User: What chemical problem does a nanobody face at this site on molybdopterin-guanine dinucleotide biosynthesis protein B from Bacillaceae?

Expert: The site mixes aromatic and aliphatic side chains with charged ones, across helix, strand and loop. Covering the oily groups releases water, but burying a charge is costly unless it finds a partner. Every structure and outcome here is a computed prediction, with no binding measurements behind it.

User: The target sequence, possibly one domain of the protein, is: MNVWQVVGYKNSGKTTLMEKWVKIASSEGYRVGTIKHHGHGGEPERRYATTDSERHERAGAVCVSVEGGGLLQIHARQSSWSLAQILSFYQLLPLDFVLVEGYKSERYPKVVMVRNEED

The starting nanobody is: QVQLVESGGGLVQAGGSLRLSCGASGTTFIIDVMGWYRQASGKQRELVASIISLGGTKYADSVKGRFTISRDNAKNTVYLQMNSLKPEDTAVYYCKASRLVNGKILVYWGQGTQVTVSS

In silico complex, binder last:
């Protein structure tokens, strides 16, 4: 499983580049994972939350999941998550590579965004 | 507008090696997938190996450990090192390039180069 980071300053086009690479690779049959560091503090926005899994979480579960039709949704809480921990989870999946938006201090091969060029 | 030119095919004895090259003319793109497909007489064209511009690779199971794909992004050229060749590797080998242009995926094929492996 190959891992690349897309790094750069605010508004440097990282998300657009990530989308472009995911699009071309997926069209050629690559199985692609993505990871994004939420850099504004606090929790990321919730999408597609279900009532039952929210009840389990409110009752104290530190990890809740819902699976249906091949879609797995997981919300997991601990004091912090390292990129290495997230990648260990991704190794359970049949991925060809993973693109990481951010995590500047990590030492994976990087594509650095400069002056809004598509690199 | 993009032209793909293959070279390096030929006749080789089983156990031998060949190196295929595919040069792409036209503008250089950072976001693309290039690769090699092959078509044996009377069979469907099949993927042999592909490589994305970041360096991620994918191989057909029948060639893993024997073939190596690589690319030189500065020369817009992809290479296929074929070692331990077998008679069943006999086919026309085609270079393919897929590029993302203005949100659309454009696909280009070379004319093909014959590889014949004698027993």
């Amino acid at each position: 499983m190959n891992v690349w980071q897309v790094v750069g300053y605010k508004n440097s086009g990282k998300t657009t580049l990530m989308e472009k690479w995911v699009k071309i690779a997926s069209s050629e049959g690559y199985r692609v994972g993505t990871i994004k560091h939420h850099g504004h503090g606090g929790e990321p926005e919730r999408r597609y939350a279900t009532t039952d899994s929210e009840r389990h979480e409110r009752a104290g579960a530190v990890c809740v999941s819902v699976e249906g039709g091949g879609l797995l949704q997981i919300h997991a809480r601990q004091s912090s998550w390292s990129l290495a921990q997230i990648l260990s989870f991704y190794q359970l999946l049949p991925l060809d590579f993973v693109l990481v938006e951010g995590y500047k201090s990590e030492r994976y091969p990087k594509v650095v965004m400069v002056r809004n060029e598509e690199d | 507008q993009v032209q793909l030119v293959e070279s390096g095919g030929g006749l080789v004895q089983a156990g031998g090696s060949l190196r295929l090259s595919c040069g792409a003319s036209g503008t250089t793109f950072i976001i693309d997938v290039m690769g090699w497909y092959r078509q044996a007489s009377g069979k469907q064209r099949e993927l042999v190996a592909s490589i994305i511009s970041l360096g991620g690779t994918k191989y057909a199971d029948s060639v893993k450990g024997r073939f190596t794909i690589s690319r030189d992004n500065a020369k817009n050229t992809v290479y296929l090192q074929m070692n331990s060749l077998k008679p069943e590797d006999t086919a026309v080998y085609y270079c393919k390039a897929s590029r993302l242009v203005n949100g659309k995926i454009l696909v280009y094929w070379g004319q093909g180069t014959q590889v014949t492996v004698s027993s």

Numbering runs sequentially along each chain, not by an antibody scheme, and each candidate is built on the running best and compared with it. Binder I52, in CDR2, rests against target Y30 and F97. Is I52A likely to make the binder stickier toward the target?

Expert: No, likely less sticky. With alanine, the model cannot place the binder with confidence, so there are no new contacts to describe. A lone methyl group probably fails to fill the space beside those aromatic rings. The starting design remains the running best.

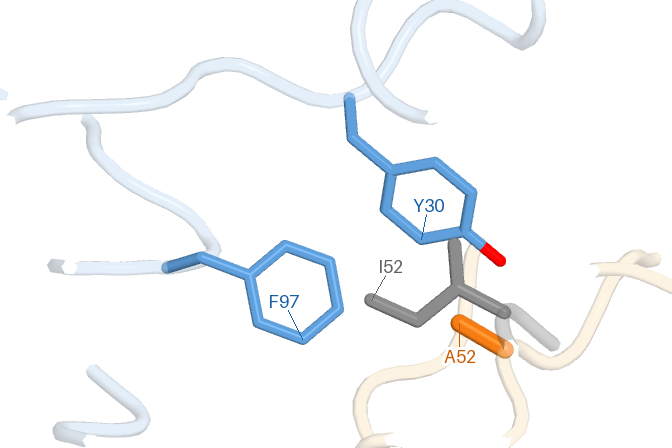
I52A beside target Y30 and F97, with the old side chain gray, the new one orange and target residues blue. Here and below, any dashes link polar atoms that lie close in one sampled model; some don't hold up in repeat predictions, and the text doesn't count them.

User: In CDR3, binder L100 lies against target K20 and K23. Would you keep the L100F variant or drop it?

Expert: Either way; predicted binding doesn't shift appreciably. F100 meets the same lysines, and binder R99 gains a salt bridge to target E118. Lysine has a long hydrocarbon stem, which presumably suits either leucine or a ring. L100 stays.

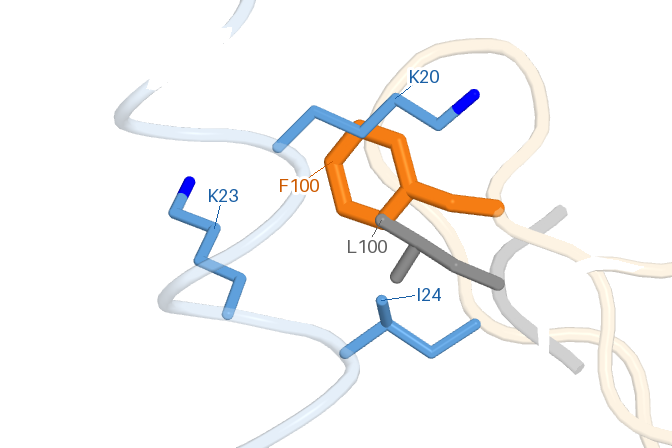
L100F with target K20, K23 and I24.

User: Binder S50, in CDR2, hydrogen-bonds to target Y30 through both backbone and side chain. Does the S50L variant still hold onto the target as well as before?

Expert: Yes, about as well in the prediction. L50 keeps the backbone bond and leans against target E28 and Y30. That packing may offset the loss of the hydroxyl's bond. The substitution is not carried forward.

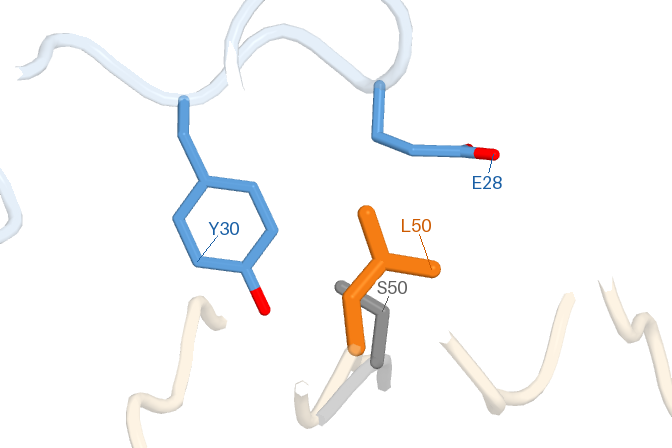
S50L with target E28 and Y30.

User: Binder G56, also in CDR2, only grazes target W4 and Y30. Can I order G56V without worrying about losing binding?

Expert: Yes, binding is predicted to improve. V56 contacts target N2, Y30, D96 and F97, and its backbone hydrogen-bonds to Y30. Glycine has no side chain to offer, so valine probably fills vacant space over the aromatic surface. This candidate becomes the running best.

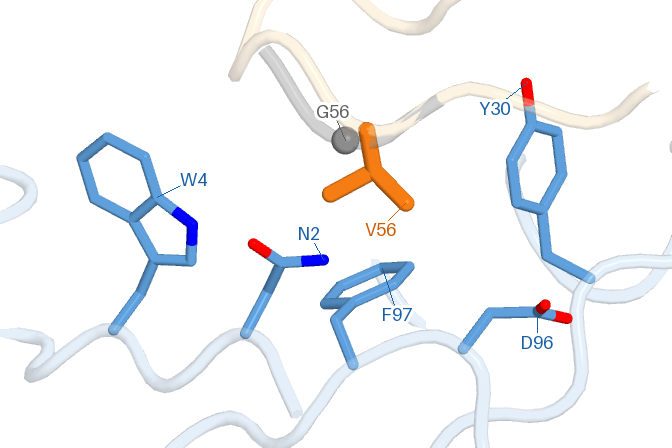
G56V among target N2, W4, Y30, D96 and F97.

User: Binder I51, in CDR2, makes a backbone hydrogen bond to target Y30. Is I51W likely to make the binder stickier?

Expert: No, likely less sticky. W51 loses that bond and only brushes Y30, while binder V56 loses target N2. There are gains too: binder S50 settles against target Y30, binder I52 reaches target A25, and binder K58 forms a salt bridge with target D96. They apparently fail to compensate. The bulky indole may displace the backbone that makes the bond, so I51 stays.

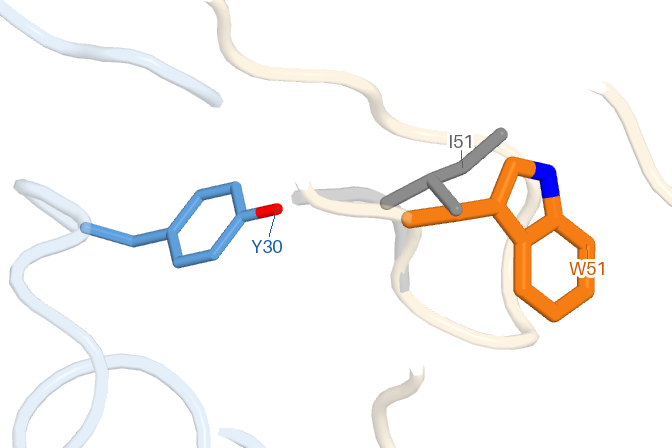
I51W beside target Y30.

User: Binder G103, in CDR3, has a backbone hydrogen bond to target K23. Would you keep G103P or drop it?

Expert: Either way; the model shows about the same binding. P103 preserves the bond, though binder V56 loses touch with target N2. Proline restricts the backbone and has no amide hydrogen, so the loop seems not to need glycine's flexibility or its NH. The running best is unchanged.

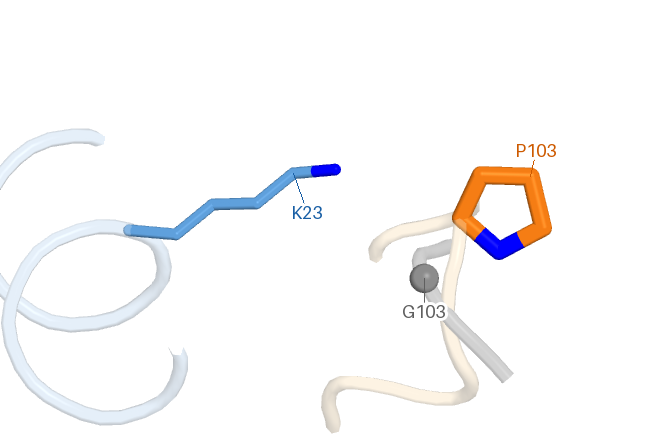
G103P beside target K23.

User: In CDR1, binder D32 forms a salt bridge with target K20 and touches target I24. Does D32G still hold on as well as before?

Expert: Yes, it is expected to hold about as well. G32 loses the bridge and makes only faint contact with target W21 and I24. Binder I31 picks up target W21 and binder I105 picks up target S27, while binder L100 leaves target I24. The bridge may barely repay the cost of stripping water from its charges, or the new contacts may replace it. D32 stays.

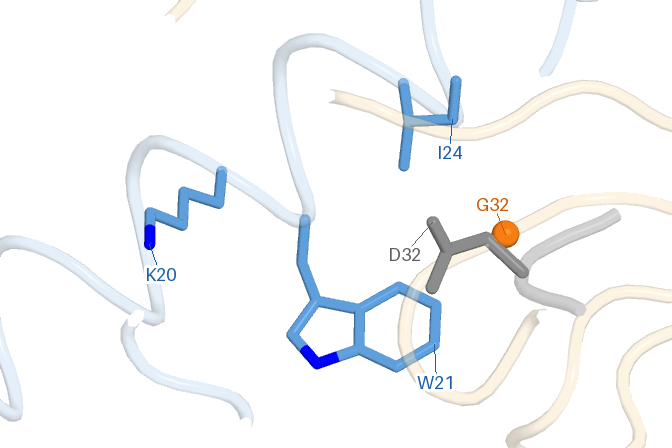
D32G with target K20, W21 and I24.

User: Back at binder I52, which sits against target Y30 and F97, can I order I52S without worrying about losing binding?

Expert: No, predicted binding drops sharply, and no reliable bound arrangement emerges. Serine is short, like alanine, and also brings a hydroxyl to an oily surface. Together the two substitutions suggest that this position needs substantial nonpolar bulk. I52 is retained.

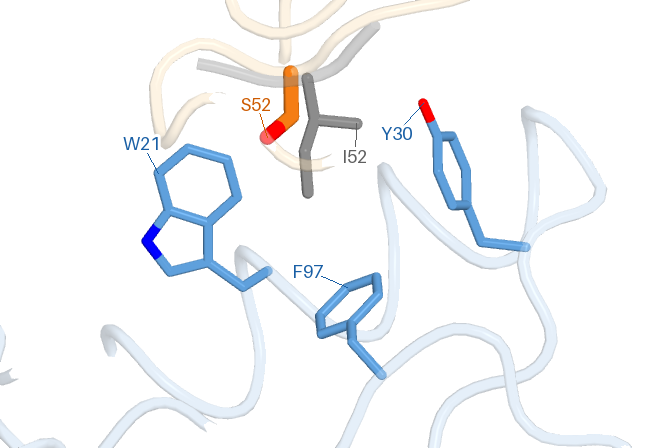
I52S with target W21, Y30 and F97.

User: Binder S98, in CDR3, hydrogen-bonds to target E28. Is S98Y likely to make the binder stickier?

Expert: No, likely far less sticky. The model finds no convincing way to seat this candidate. Tyrosine also has a hydroxyl, but carries it much farther from the backbone, so it probably misses E28 while its ring crowds the target helix. This candidate cannot separate those two effects. S98 stays.

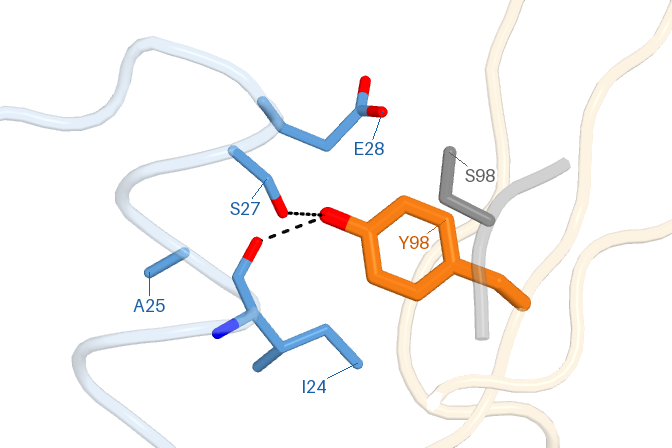
S98Y with target I24, A25, S27 and E28.

User: Binder K58, in CDR2, lies along target G29 and Y30 and hydrogen-bonds to the G29 backbone. Would you keep K58L or drop it?

Expert: Keep it; modelled binding improves. L58 gives up the hydrogen bond but still covers G29 and Y30. Binder S50 now presses against target Y30, binder S98 meets target I24, and binder R99 bridges to target E118. The useful part of lysine was plausibly its hydrocarbon stem, and leucine offers similar cover with no charge to desolvate. The running best now carries G56V and K58L.

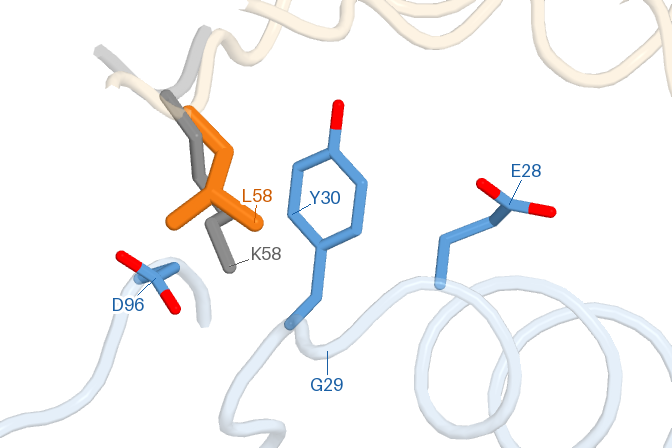
K58L with target E28, G29, Y30 and D96.

User: Binder L54, in CDR2, touches target W4, W21 and V111. Does L54F still hold on as well as before?

Expert: Yes, and even better, according to the prediction. F54 keeps those partners and adds target F97, while binder V56 gains target W4. Some contacts disappear: binder V56 leaves target N2, and binder F29 and R99 both leave target E118. A broad, flat ring likely fills this aromatic pocket more fully than leucine. L54F joins the running best.

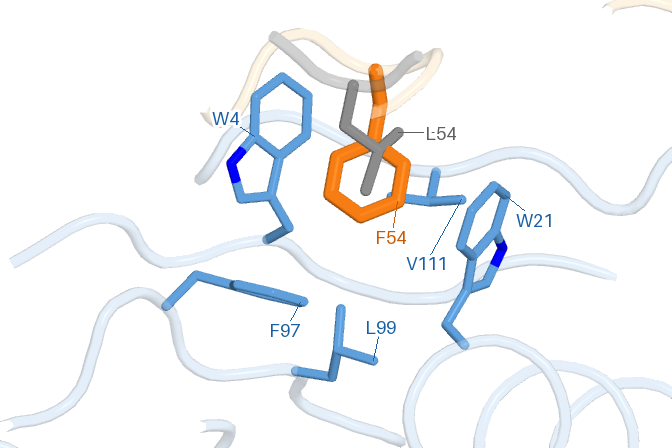
L54F among target W4, W21, F97, L99 and V111.

User: Returning to binder G103 and its backbone bond to target K23, can I order G103Y without worrying about losing binding?

Expert: Yes, predicted binding should hold steady. Y103 loses the bond and scarcely reaches K23. Since proline keeps the bond and tyrosine does not, with similar outcomes, this contact probably contributes little. G103 stays.

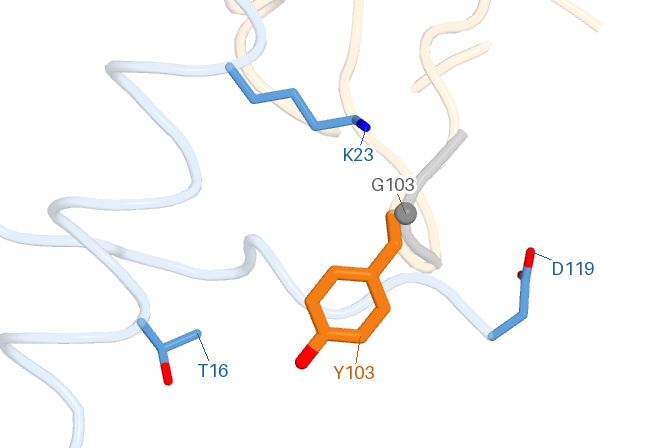
G103Y with target T16, K23 and D119.

User: Binder N102, in CDR3, rests against target D119. Is N102R likely to make the binder stickier?

Expert: No, likely about unchanged. R102 only skims target E118 and D119. Binder F29 and V101 gain contact with target E118, and binder R99 forms a salt bridge to it. Arginine looks like a match for this acidic end of the chain, but those residues may be too mobile and solvated to reward it. N102 stays.

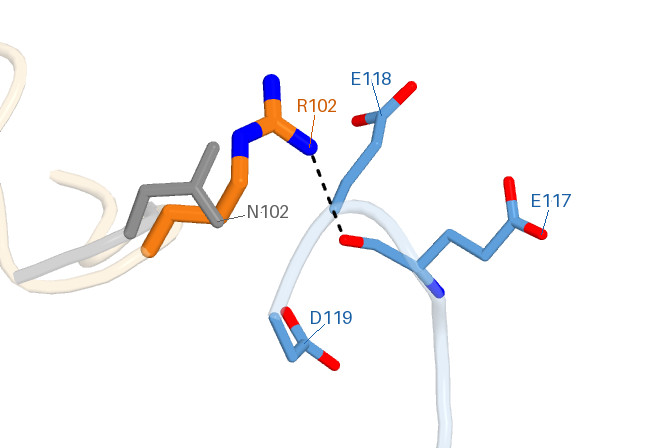
N102R with target E117, E118 and D119.

User: Binder F54 now sits among target W4, W21, F97 and V111. Would you keep F54I or drop it?

Expert: Drop it; predicted binding suffers. I54 keeps W4 and V111 but loses W21 and F97. Binder D32 also loses target W21, while binder F29 regains target E118. Both leucine and isoleucine trail phenylalanine, which suggests that the pocket rewards the size and shape of a ring as well as its hydrophobicity. F54 is retained.

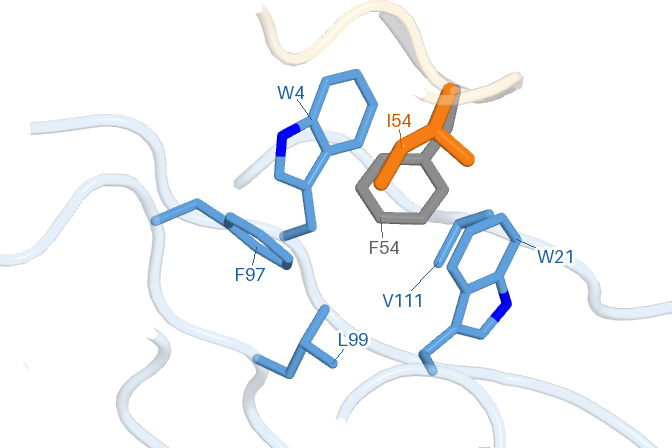
F54I among target W4, W21, F97, L99 and V111.

User: In the running best, binder V56 contacts target W4, Y30 and F97. Does V56F still hold on as well as before?

Expert: No, it is predicted to hold on less well. F56 touches target N2, W4 and F97 and makes a backbone hydrogen bond to Y30, but no longer lies against that residue. With valine ahead of both glycine and phenylalanine, the space seems to fit a compact side chain. V56 stays.

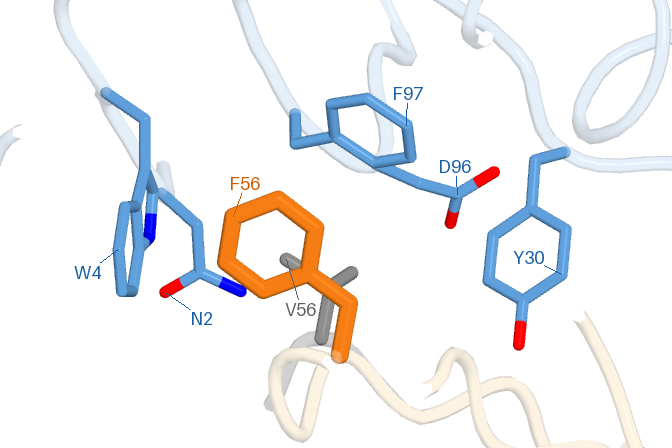
V56F among target N2, W4, Y30, D96 and F97.

User: Binder L58 covers target G29 and Y30. Can I order L58E without worrying about losing binding?

Expert: No, binding likely drops a great deal, and the modelled complex is too uncertain to read contacts from. Glutamate would put a negative charge on a surface that suits leucine, near the acidic target residues E28 and D96. Desolvation plus repulsion could explain why it seems so much less tolerable than the original lysine. L58 stays.

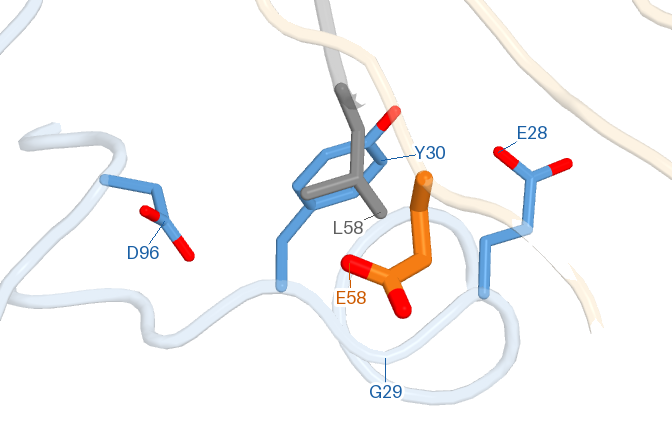
L58E with target E28, G29, Y30 and D96.

User: Binder I51 still has its backbone bond to target Y30. Is I51V likely to make the binder stickier?

Expert: No, likely about the same. V51 preserves the bond, and binder F29 picks up target E118. Valine is nonpolar and beta-branched like isoleucine, so it probably supports the same backbone shape. The running best keeps I51.

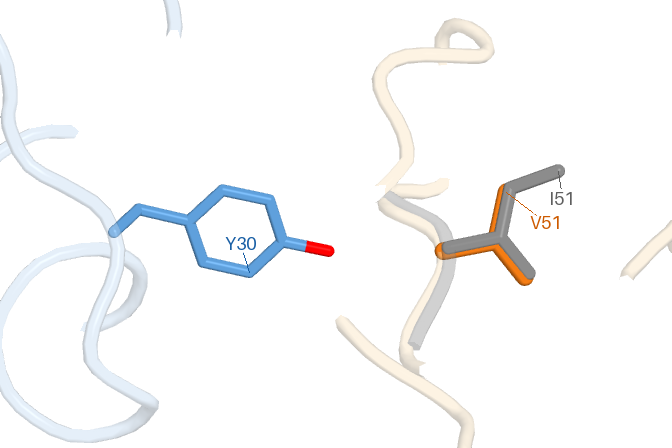
I51V beside target Y30.

User: At that same position, with the backbone of binder I51 bonded to target Y30, would you keep I51D or drop it?

Expert: Drop it; predicted binding suffers badly. D51 loses the bond and is left with only marginal contact to Y30, although binder F29 again gains target E118. Isoleucine and valine keep the bond, whereas tryptophan and aspartate lose it and fare worse. The side chain may therefore brace CDR2 from within the nanobody, a job poorly suited to a charged group.

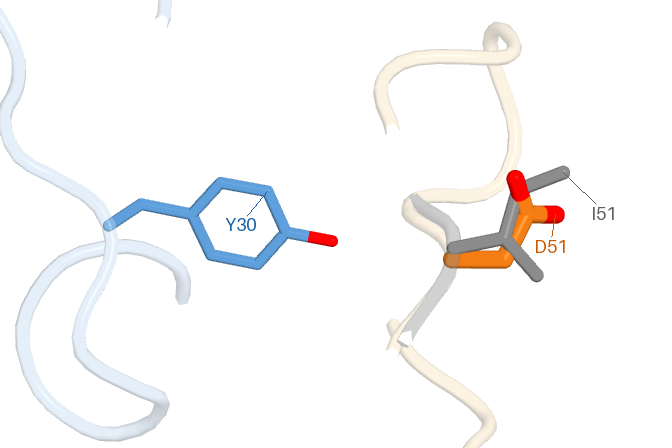
I51D beside target Y30.

User: Which design comes out best overall?

Expert: The one carrying L54F, G56V and K58L, all in CDR2. Its predicted binding is far better than that of the start, though the modelled interface is only moderately confident.

Its sequence is: QVQLVESGGGLVQAGGSLRLSCGASGTTFIIDVMGWYRQASGKQRELVASIISFGVTLYADSVKGRFTISRDNAKNTVYLQMNSLKPEDTAVYYCKASRLVNGKILVYWGQGTQVTVSS

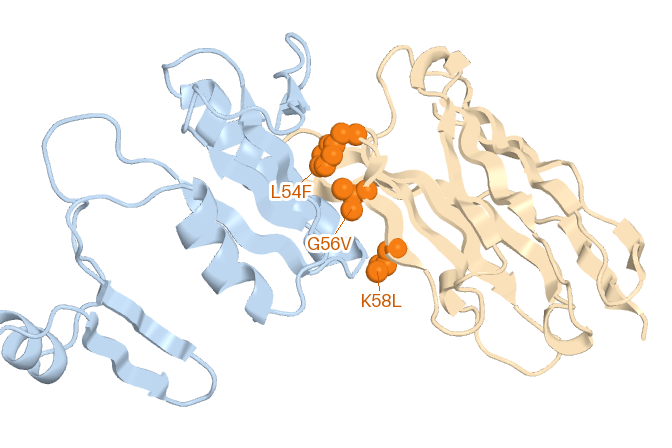
The whole final complex, with the target pale blue, the binder pale orange and the side chains that differ from the start as orange spheres.

User: What does this target want from a binder?

Expert: The predictions favor a well-fitted nonpolar CDR2 over the patch formed by target W4, W21, Y30, F97 and V111. On the binder, that means isoleucine's bulk at 52, an aromatic ring at 54, a compact valine at 56 and an uncharged leucine at 58. Isoleucine or valine at 51 appears to keep the backbone bonded to target Y30.

In CDR3, they favor small serine over tyrosine at 98, beside target E28. Binder K96 also pairs with that glutamate, but no candidate tests it. Binder positions 32, 50, 100, 102 and 103 tolerate the substitutions tried, and new salt bridges to target E118 bring no consistent predicted gain. The changes to avoid are shrinking 52, replacing the ring at 54, putting large rings at 51, 56 or 98, and placing an acid at 51 or 58.